Nanobody variants against a bacterial glycine cleavage system H protein

Target, the H protein: MPSPDDRRYLESHEWHKPEGDLITIGLSQFAVDELADVTYVEFTQAEGAIKAGESFGEIESVKATSDLYCGVDGTIVETNQQVIDNPALVNEDPFGSGWLIRVKPDAADAVEKLMAAEDYDKQAEG

Starting nanobody: QVQLVESGGGLVQVGGSLRLSCVVSGSVSSGTPIGWYRQAPGKRREMVADIGVLDRIKYAGSVKGRFTISRDNAKKTSYLQMNNVKPEDTGVYYCRLTTLFDYWGQGTQVTVSS

The two are predicted to dock like this:
Amino acid sequence: MPSPDDRRYLESHEWHKPEGDLITIGLSQFAVDELADVTYVEFTQAEGAIKAGESFGEIESVKATSDLYCGVDGTIVETNQQVIDNPALVNEDPFGSGWLIRVKPDAADAVEKLMAAEDYDKQAEG
Amino acid sequence: QVQLVESGGGLVQVGGSLRLSCVVSGSVSSGTPIGWYRQAPGKRREMVADIGVLDRIKYAGSVKGRFTISRDNAKKTSYLQMNNVKPEDTGVYYCRLTTLFDYWGQGTQVTVSS
Repeated sequence: MPSPDDRRYLESHEWHKPEGDLITIGLSQFAVDELADVTYVEFTQAEGAIKAGESFGEIESVKATSDLYCGVDGTIVETNQQVIDNPALVNEDPFGSGWLIRVKPDAADAVEKLMAAEDYDKQAEG
Repeated sequence: QVQLVESGGGLVQVGGSLRLSCVVSGSVSSGTPIGWYRQAPGKRREMVADIGVLDRIKYAGSVKGRFTISRDNAKKTSYLQMNNVKPEDTGVYYCRLTTLFDYWGQGTQVTVSS
């Protein structure tokens, strides 16, 4: 199943979708499948500066715990309270309602440096 | 399944150099964060160096300026160049691959002798 091509991807499996002047970030289907049932999501801050490559939170599942990484420099402006209240949403709709944070990027073209969906799918499969 | 195999450990004189290698096998992305940790007898395992997401490199203060981490993505291999080694560098060195799961190697012994 190809990953959506309307967004860009990190090697740690976070998708980054431009939506207006913000970038929405979540996890790919591959990451969700590897985690299995997500039980807990935590964000390190609700708002504030973040640098590319920095962790913005932590996700826990029945199988594992993993850090969540941001691929752009900017400012976190929103976290998804619904996934905190109901972590299973990450499993049910990872590309939609299971989004994690929204970032106001420092540079308008910040996501262009990240992997396109086709390249990400090849790399994620090995 | 993913496996990590360290090599290059051994006996090295104080002030000498040693290069450790970590070969990653299995289905894993070539850009996946990878790092080196060490454990001296009776001590907790500690980070030595890592290459994080988007190639952000970090070093422990105790090794900064002496050790260099690198990687060759084509060979799926990470290197730890240890220069000007000190007795406190003695320990078992482990590579770690951070993805959705933490993967660890079995370790390679480094012993610094005077």

The site on the target includes the L10–H13 stretch, a helix carrying F30, A31, E34 and L35, the A52–G53 loop, and strand and loop residues from K63 to G71. In the starting design, the nanobody's CDR2 residues V53, L54 and R56 gather around target L10, A52, G53 and Y69. Its CDR3 residues L100 and F101 lie against the helix and target H13, K63 and A64, while S29 in CDR1 touches target Q123.

All structures and binding outcomes here come from computation, and none has been measured. Residues are numbered sequentially along each chain, not by an antibody scheme. Mutations are always in the nanobody, and each variant is compared with the working design, the best one up to that point.

Variant 1. G31F/K58N/F101M is predicted to bind far better than the starting design. In CDR3, M101 keeps the contacts that F101 makes with target K63 and A64 but gives up E34; a flexible, unbranched side chain may fit here more easily than a ring. F31 only grazes target E11, and position 58 has no lasting contact before or after. Nearby in CDR1, S29 gains hydrogen bonds to target H13 and, through the backbone, Q123, and S30 settles against E11. Better seating of CDR1 could explain the gain, though no single mutation can be credited. This becomes the working design.

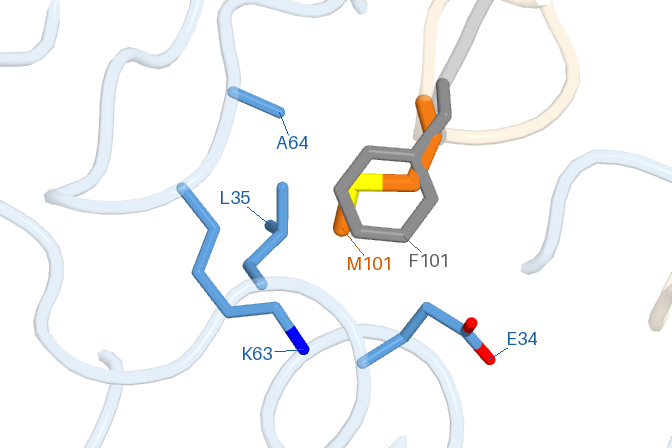
F101M beside target E34, L35, K63 and A64, with the old side chain in gray, the new one in orange and target residues in blue. Each close-up shows one of several predicted models, with close polar atoms joined by dashes; the text follows the consensus of the predictions, so the two can differ.

Variant 2. With F31Y/T32Y/L54R, predicted binding is greatly reduced. The variant cannot be placed reliably on the target, so only the old contacts offer clues. L54 in CDR2 lies against target L10, A52, G53 and G71, a largely nonpolar patch that seems ill suited to a long, charged arginine. T32 rests on target E11, where a tyrosine may be too bulky. None of the mutations is kept.

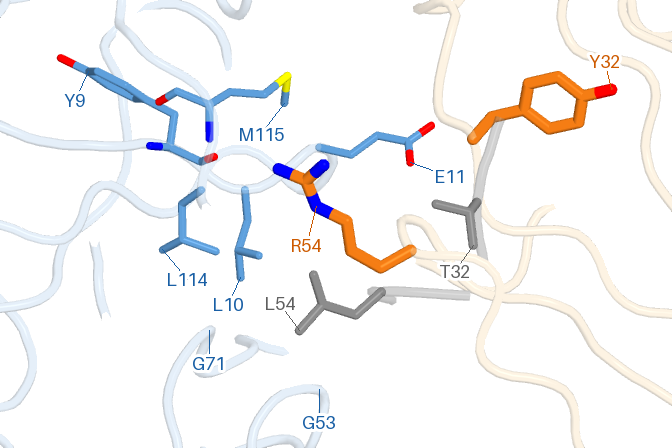
L54R and T32Y, laid onto the earlier design's pose, near target L10, E11, G53 and G71.

Variant 3. S30H/L54I ranks far worse, and its binding position is uncertain. Histidine puts a ring where the small S30 meets target E11. Isoleucine is as hydrophobic as leucine but branches closer to the backbone, which could spoil the fit against target L10 and A52. Either change may be responsible, and the working design stands.

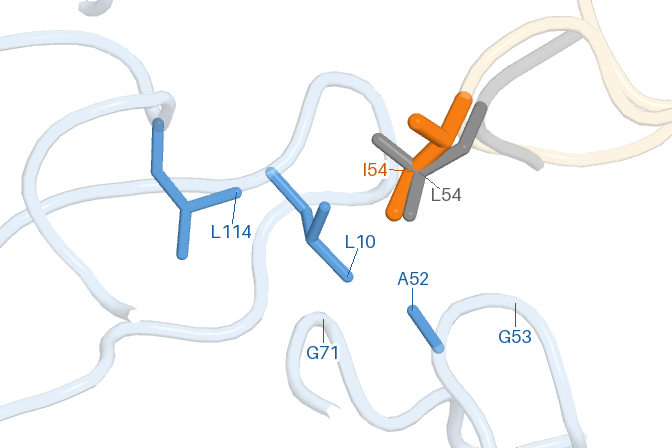
L54I with target L10, A52, G53, G71 and L114.

Variant 4. The modelled interaction gets much weaker with L54E/M101F, and no dependable complex emerges. Glutamate would bring a negative charge to the nonpolar patch that L54 covers, probably at a cost in desolvation. M101F restores the starting residue beside target K63 and A64, but the paired change prevents a clean comparison of methionine with phenylalanine. Both are dropped.

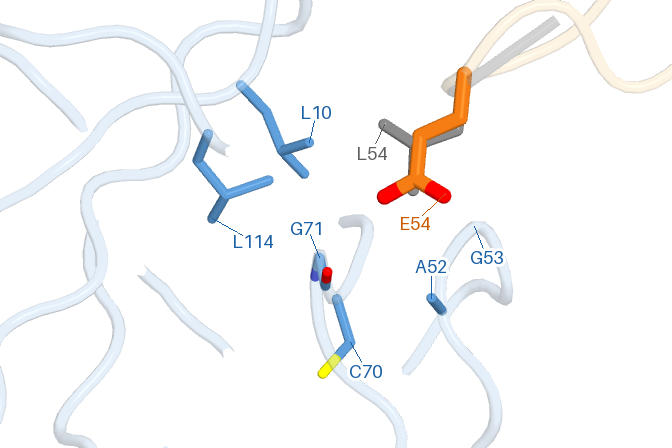
L54E, laid onto the earlier design's pose, among target L10, A52, G53 and G71.

Variant 5. S30D/F31Y is predicted to be strongly deleterious. The variant has no well-defined placement. Aspartate at 30 would sit next to target E11, so repulsion between carboxylates is a plausible cause. F31 makes only glancing contact with E11, which says little about the effect of an added hydroxyl. The pair is discarded.

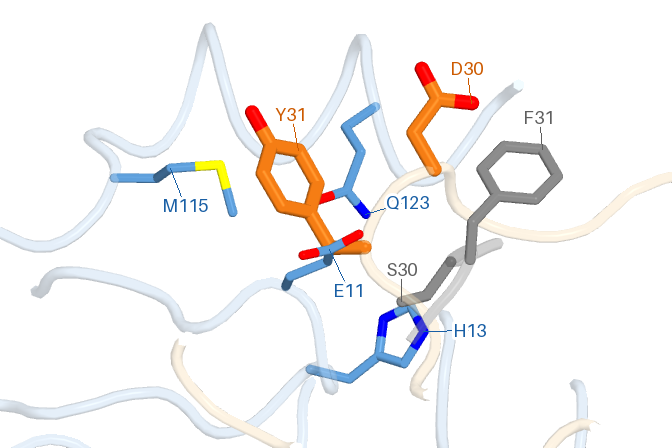
S30D and F31Y, laid onto the earlier design's pose, near target E11, H13 and Q123.

Variant 6. R56D/L100M/M101R is predicted to bind far worse, with no trustworthy geometry for the complex. In the working design, R56 hydrogen-bonds to the backbone of target A52 and lies over G53; aspartate is much shorter and cannot donate that bond. L100 nests among target H13, A31, E34 and L35, where methionine would offer a different shape. Arginine at 101 brings a positive charge close to target K63. The loss cannot be divided among these changes, and none is retained.

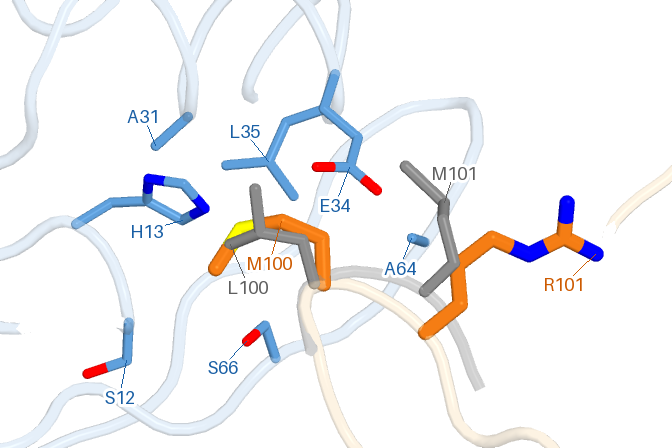
L100M and M101R beside target H13, A31, E34, L35 and A64.

Variant 7. S27G is predicted to be neutral. S27, in CDR1, only brushes target E125, and glycine makes no persistent contact. Since the mutation is made alone, it suggests that this side chain at the rim of the interface contributes little. The working design keeps S27.

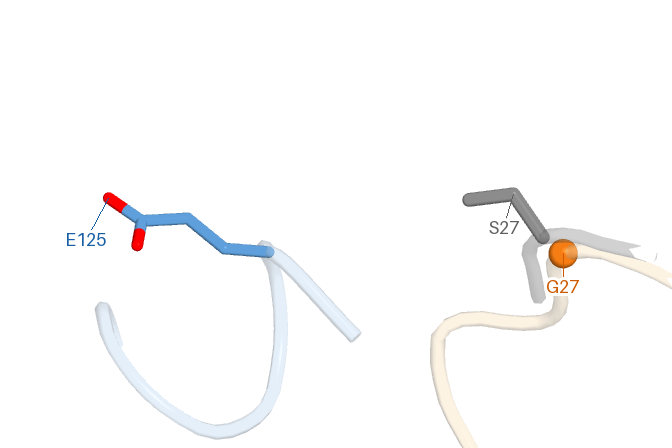
S27G near target E125.

Variant 8. Predicted binding is reduced by F31L/L54V. L31 forms a backbone hydrogen bond to target E11, but V54 retains only A52, losing the contacts that leucine makes with L10, G53 and G71. Valine is one carbon smaller and appears unable to span the patch. That is the likeliest explanation, although position 31 changes too. Neither mutation is carried forward.

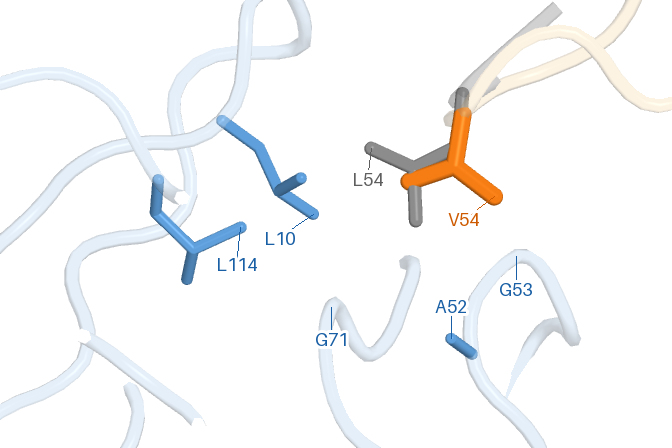
L54V with target L10, A52, G53 and G71.

Variant 9. S29G/F31M/L100K ranks much worse and cannot be positioned with confidence. Glycine removes the hydroxyl that lets S29 hydrogen-bond to target H13, while methionine replaces a ring that has little target contact. Lysine at 100 might seem a partner for target E34, but the leucine it replaces also lies against A31 and L35, nonpolar neighbours that would compensate poorly for burying a charge. The working design is unchanged.

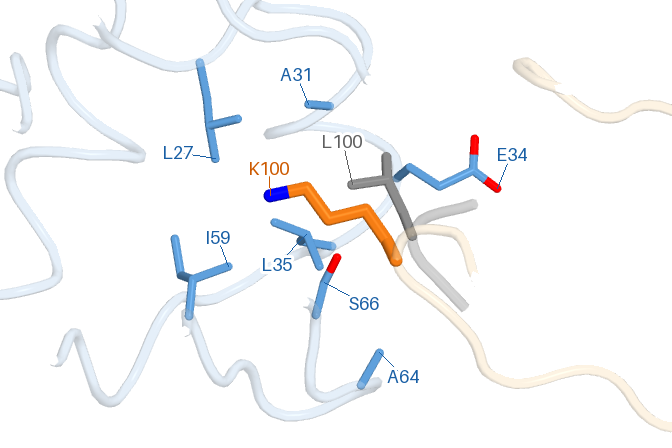
L100K, laid onto the earlier design's pose, near target A31, E34, L35 and A64.

Variant 10. For S30N/L100Q, the modelled interaction is much weaker. N30 still rests against target E11, and T32 trades its packing there for a hydrogen bond. The clearer loss is in CDR3: Q100 keeps target E34 and L35 but no longer reaches H13 or A31, and M101 loses K63. A polar amide seems to fill the leucine's niche poorly, though N30 may share the blame. Both are set aside.

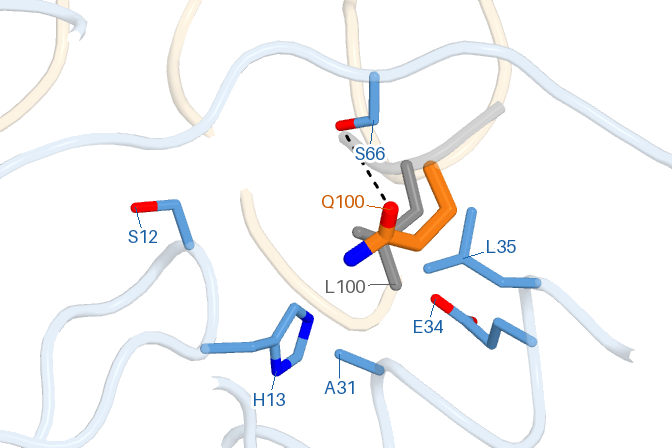
L100Q with target H13, A31, E34 and L35.

Variant 11. P33F/V53I is predicted to bind much worse, and the complex is left unresolved. P33 in CDR1 and V53 in CDR2 both press against target Y69, with V53 also touching target L10 and G53. Enlarging both may overcrowd the space around the tyrosine, and removing proline could also loosen CDR1. P33 and V53 stay.

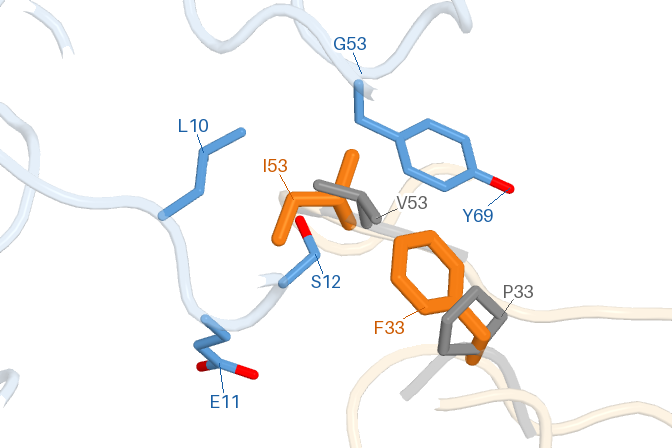
V53I and P33F near target L10, G53 and Y69.

Variant 12. I34V/T98W is predicted to be beneficial. Position 34 has no sustained contact with the target as either residue. In CDR3, T98 has none either, and tryptophan just reaches target Y69. The larger ring may add a little cover at the edge of the interface, or the pair may alter the nanobody's own packing, but the contacts do not really explain the gain. Both mutations enter the working design.

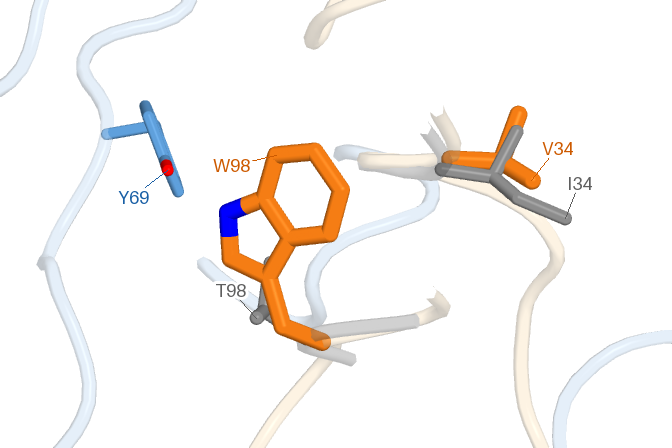
T98W and I34V with target Y69.

Variant 13. Predicted binding is sharply reduced with S29D/L54H, which has no reliable docked arrangement. S29 now touches target F30 as well as hydrogen-bonding to H13 and Q123, and aspartate would add charge at this closely fitted spot on an acidic protein. Histidine at 54 puts a flat, polar ring where leucine meets target L10, A52 and G71. Either could be disruptive, and neither is adopted.

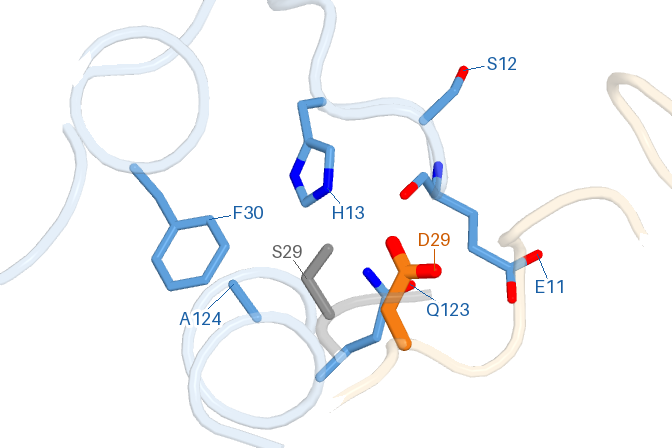
S29D, laid onto the earlier design's pose, near target H13, F30 and Q123.

Variant 14. P33R/R56I ranks far below the working design. R33 stays against target Y69 and adds a hydrogen bond to it. I56 still covers target G53 but cannot make arginine's bond to the A52 backbone. CDR1 shifts as well: S30 loses a hydrogen bond to the backbone of target E11, and T32 moves from E11 to S12. The new bond to Y69 apparently does not offset these changes, and the variant is dropped.

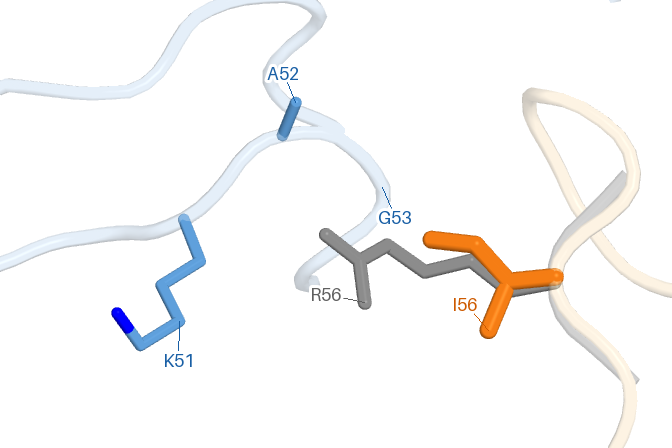
R56I beside target K51, A52 and G53.

Variant 15. F31G/L100R is predicted to be highly deleterious, and its placement is doubtful. At this stage F31 makes a backbone hydrogen bond to target E11. Glycine could make it too, but may leave the loop too mobile. Arginine at 100, like lysine before it, brings length and charge to the niche formed by target H13, A31, E34 and L35, and the nearby glutamate does not appear to compensate. F31 and L100 remain.

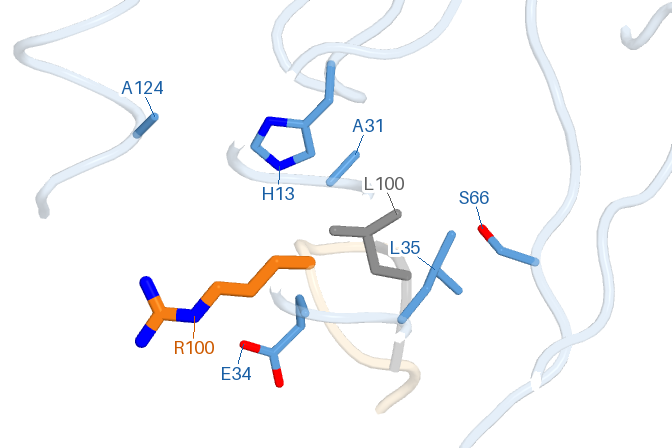
L100R with target H13, A31, E34 and L35.

Variant 16. The modelled interaction gets stronger with S30G/T32V. G30 gives up serine's hydrogen bond and packing with target E11 and only skims E11, H13 and Q123. V32, similar in shape to threonine but nonpolar, keeps the contact with E11. Meanwhile S29 gains a backbone hydrogen bond to target H13. Glycine may let CDR1 settle closer, which would fit the poor showing of variants with histidine, aspartate or asparagine at 30, but its effect is not separated from that of valine. Both are carried forward.

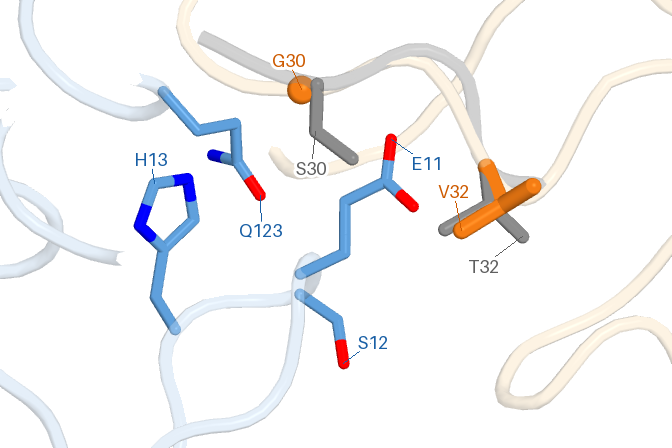
S30G and T32V near target E11, S12, H13 and Q123.

Variant 17. V28P is predicted to bind better. V28 makes only light contact with target A124 and G126, and proline has no stable contact. Several hydrogen bonds disappear: the side-chain bond from S29 to target H13, and backbone bonds from F31 to target E11 and from T99 to target S66. The contacts therefore do not account for the gain, which belongs to this mutation alone. Proline may help by restricting CDR1 to a favorable shape. P28 joins the working design.

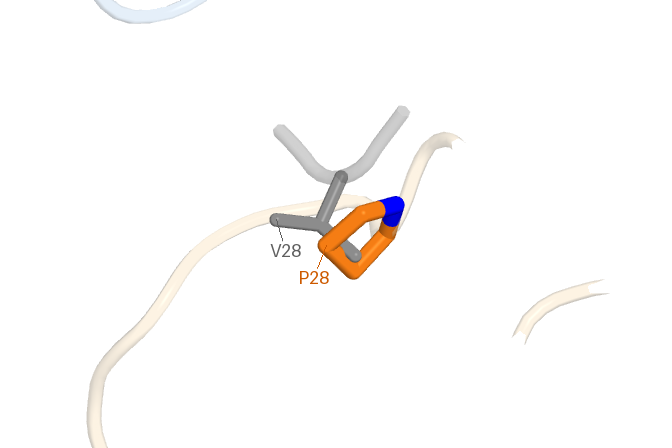
V28P, with no target residue close enough to be drawn.

Variant 18. S29I/F31W/R56Y ranks far worse. I29 keeps the backbone hydrogen bond to target H13 and lies against F30 and E34, but lacks the hydroxyl with which S29 now bonds to E34. W31 loses even the faint contact with target E11. Y56 covers target G53 and E54 without bonding to the A52 backbone, and M101 loses target L35. Exchanging hydrogen bonds for bulk seems a poor trade at 29 and 56, though the effects are entangled. These mutations are not kept.

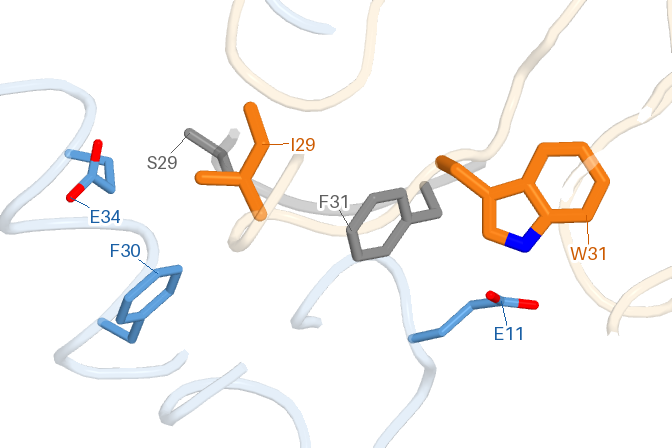
S29I and F31W beside target E11, F30 and E34.

The best design overall is variant 17, which carries V28P/S30G/G31F/T32V/I34V/K58N/T98W/F101M. It is predicted to bind far better than the starting nanobody, and its interface is modelled with confidence.

Final sequence: QVQLVESGGGLVQVGGSLRLSCVVSGSPSGFVPVGWYRQAPGKRREMVADIGVLDRINYAGSVKGRFTISRDNAKKTSYLQMNNVKPEDTGVYYCRLWTLMDYWGQGTQVTVSS

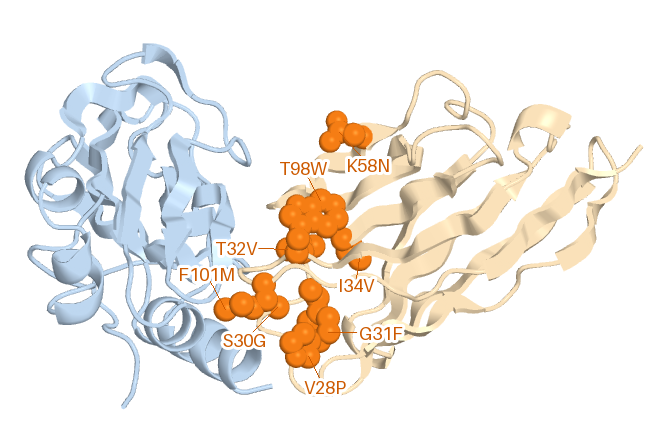
The whole final complex, with the target in pale blue, the nanobody in pale orange and side chains that differ from the start as orange spheres.

For this target, the predictions favor leucine at two nanobody positions: L54 against target L10, A52 and G71, and L100 among target H13, A31, E34 and L35. Every variant replacing either ranks worse, even with a similar hydrophobic residue, although each also carries other mutations. Beside them, the best design has compact P33 and V53 against target Y69, and flexible M101 across target E34, L35, K63 and A64.

The favored polar contacts are R56 to the backbone of target A52, and the small S29 to target E34 and, by a backbone bond, H13. Target E11 is held by a salt bridge from framework R71 and a hydrogen bond from framework N73, neither tested by mutation, with V32 alongside. In CDR1 the predictions favor proline at 28 and the pairing of G30 with V32. They also support keeping F31 and W98, though these arrive with other mutations and make little contact.

The changes to avoid, on these predictions, are charged, polar or differently shaped side chains at 54 and 100, larger or acidic residues at 29 and 30, added bulk at 32, 33 and 53, and loss of the arginine at 56.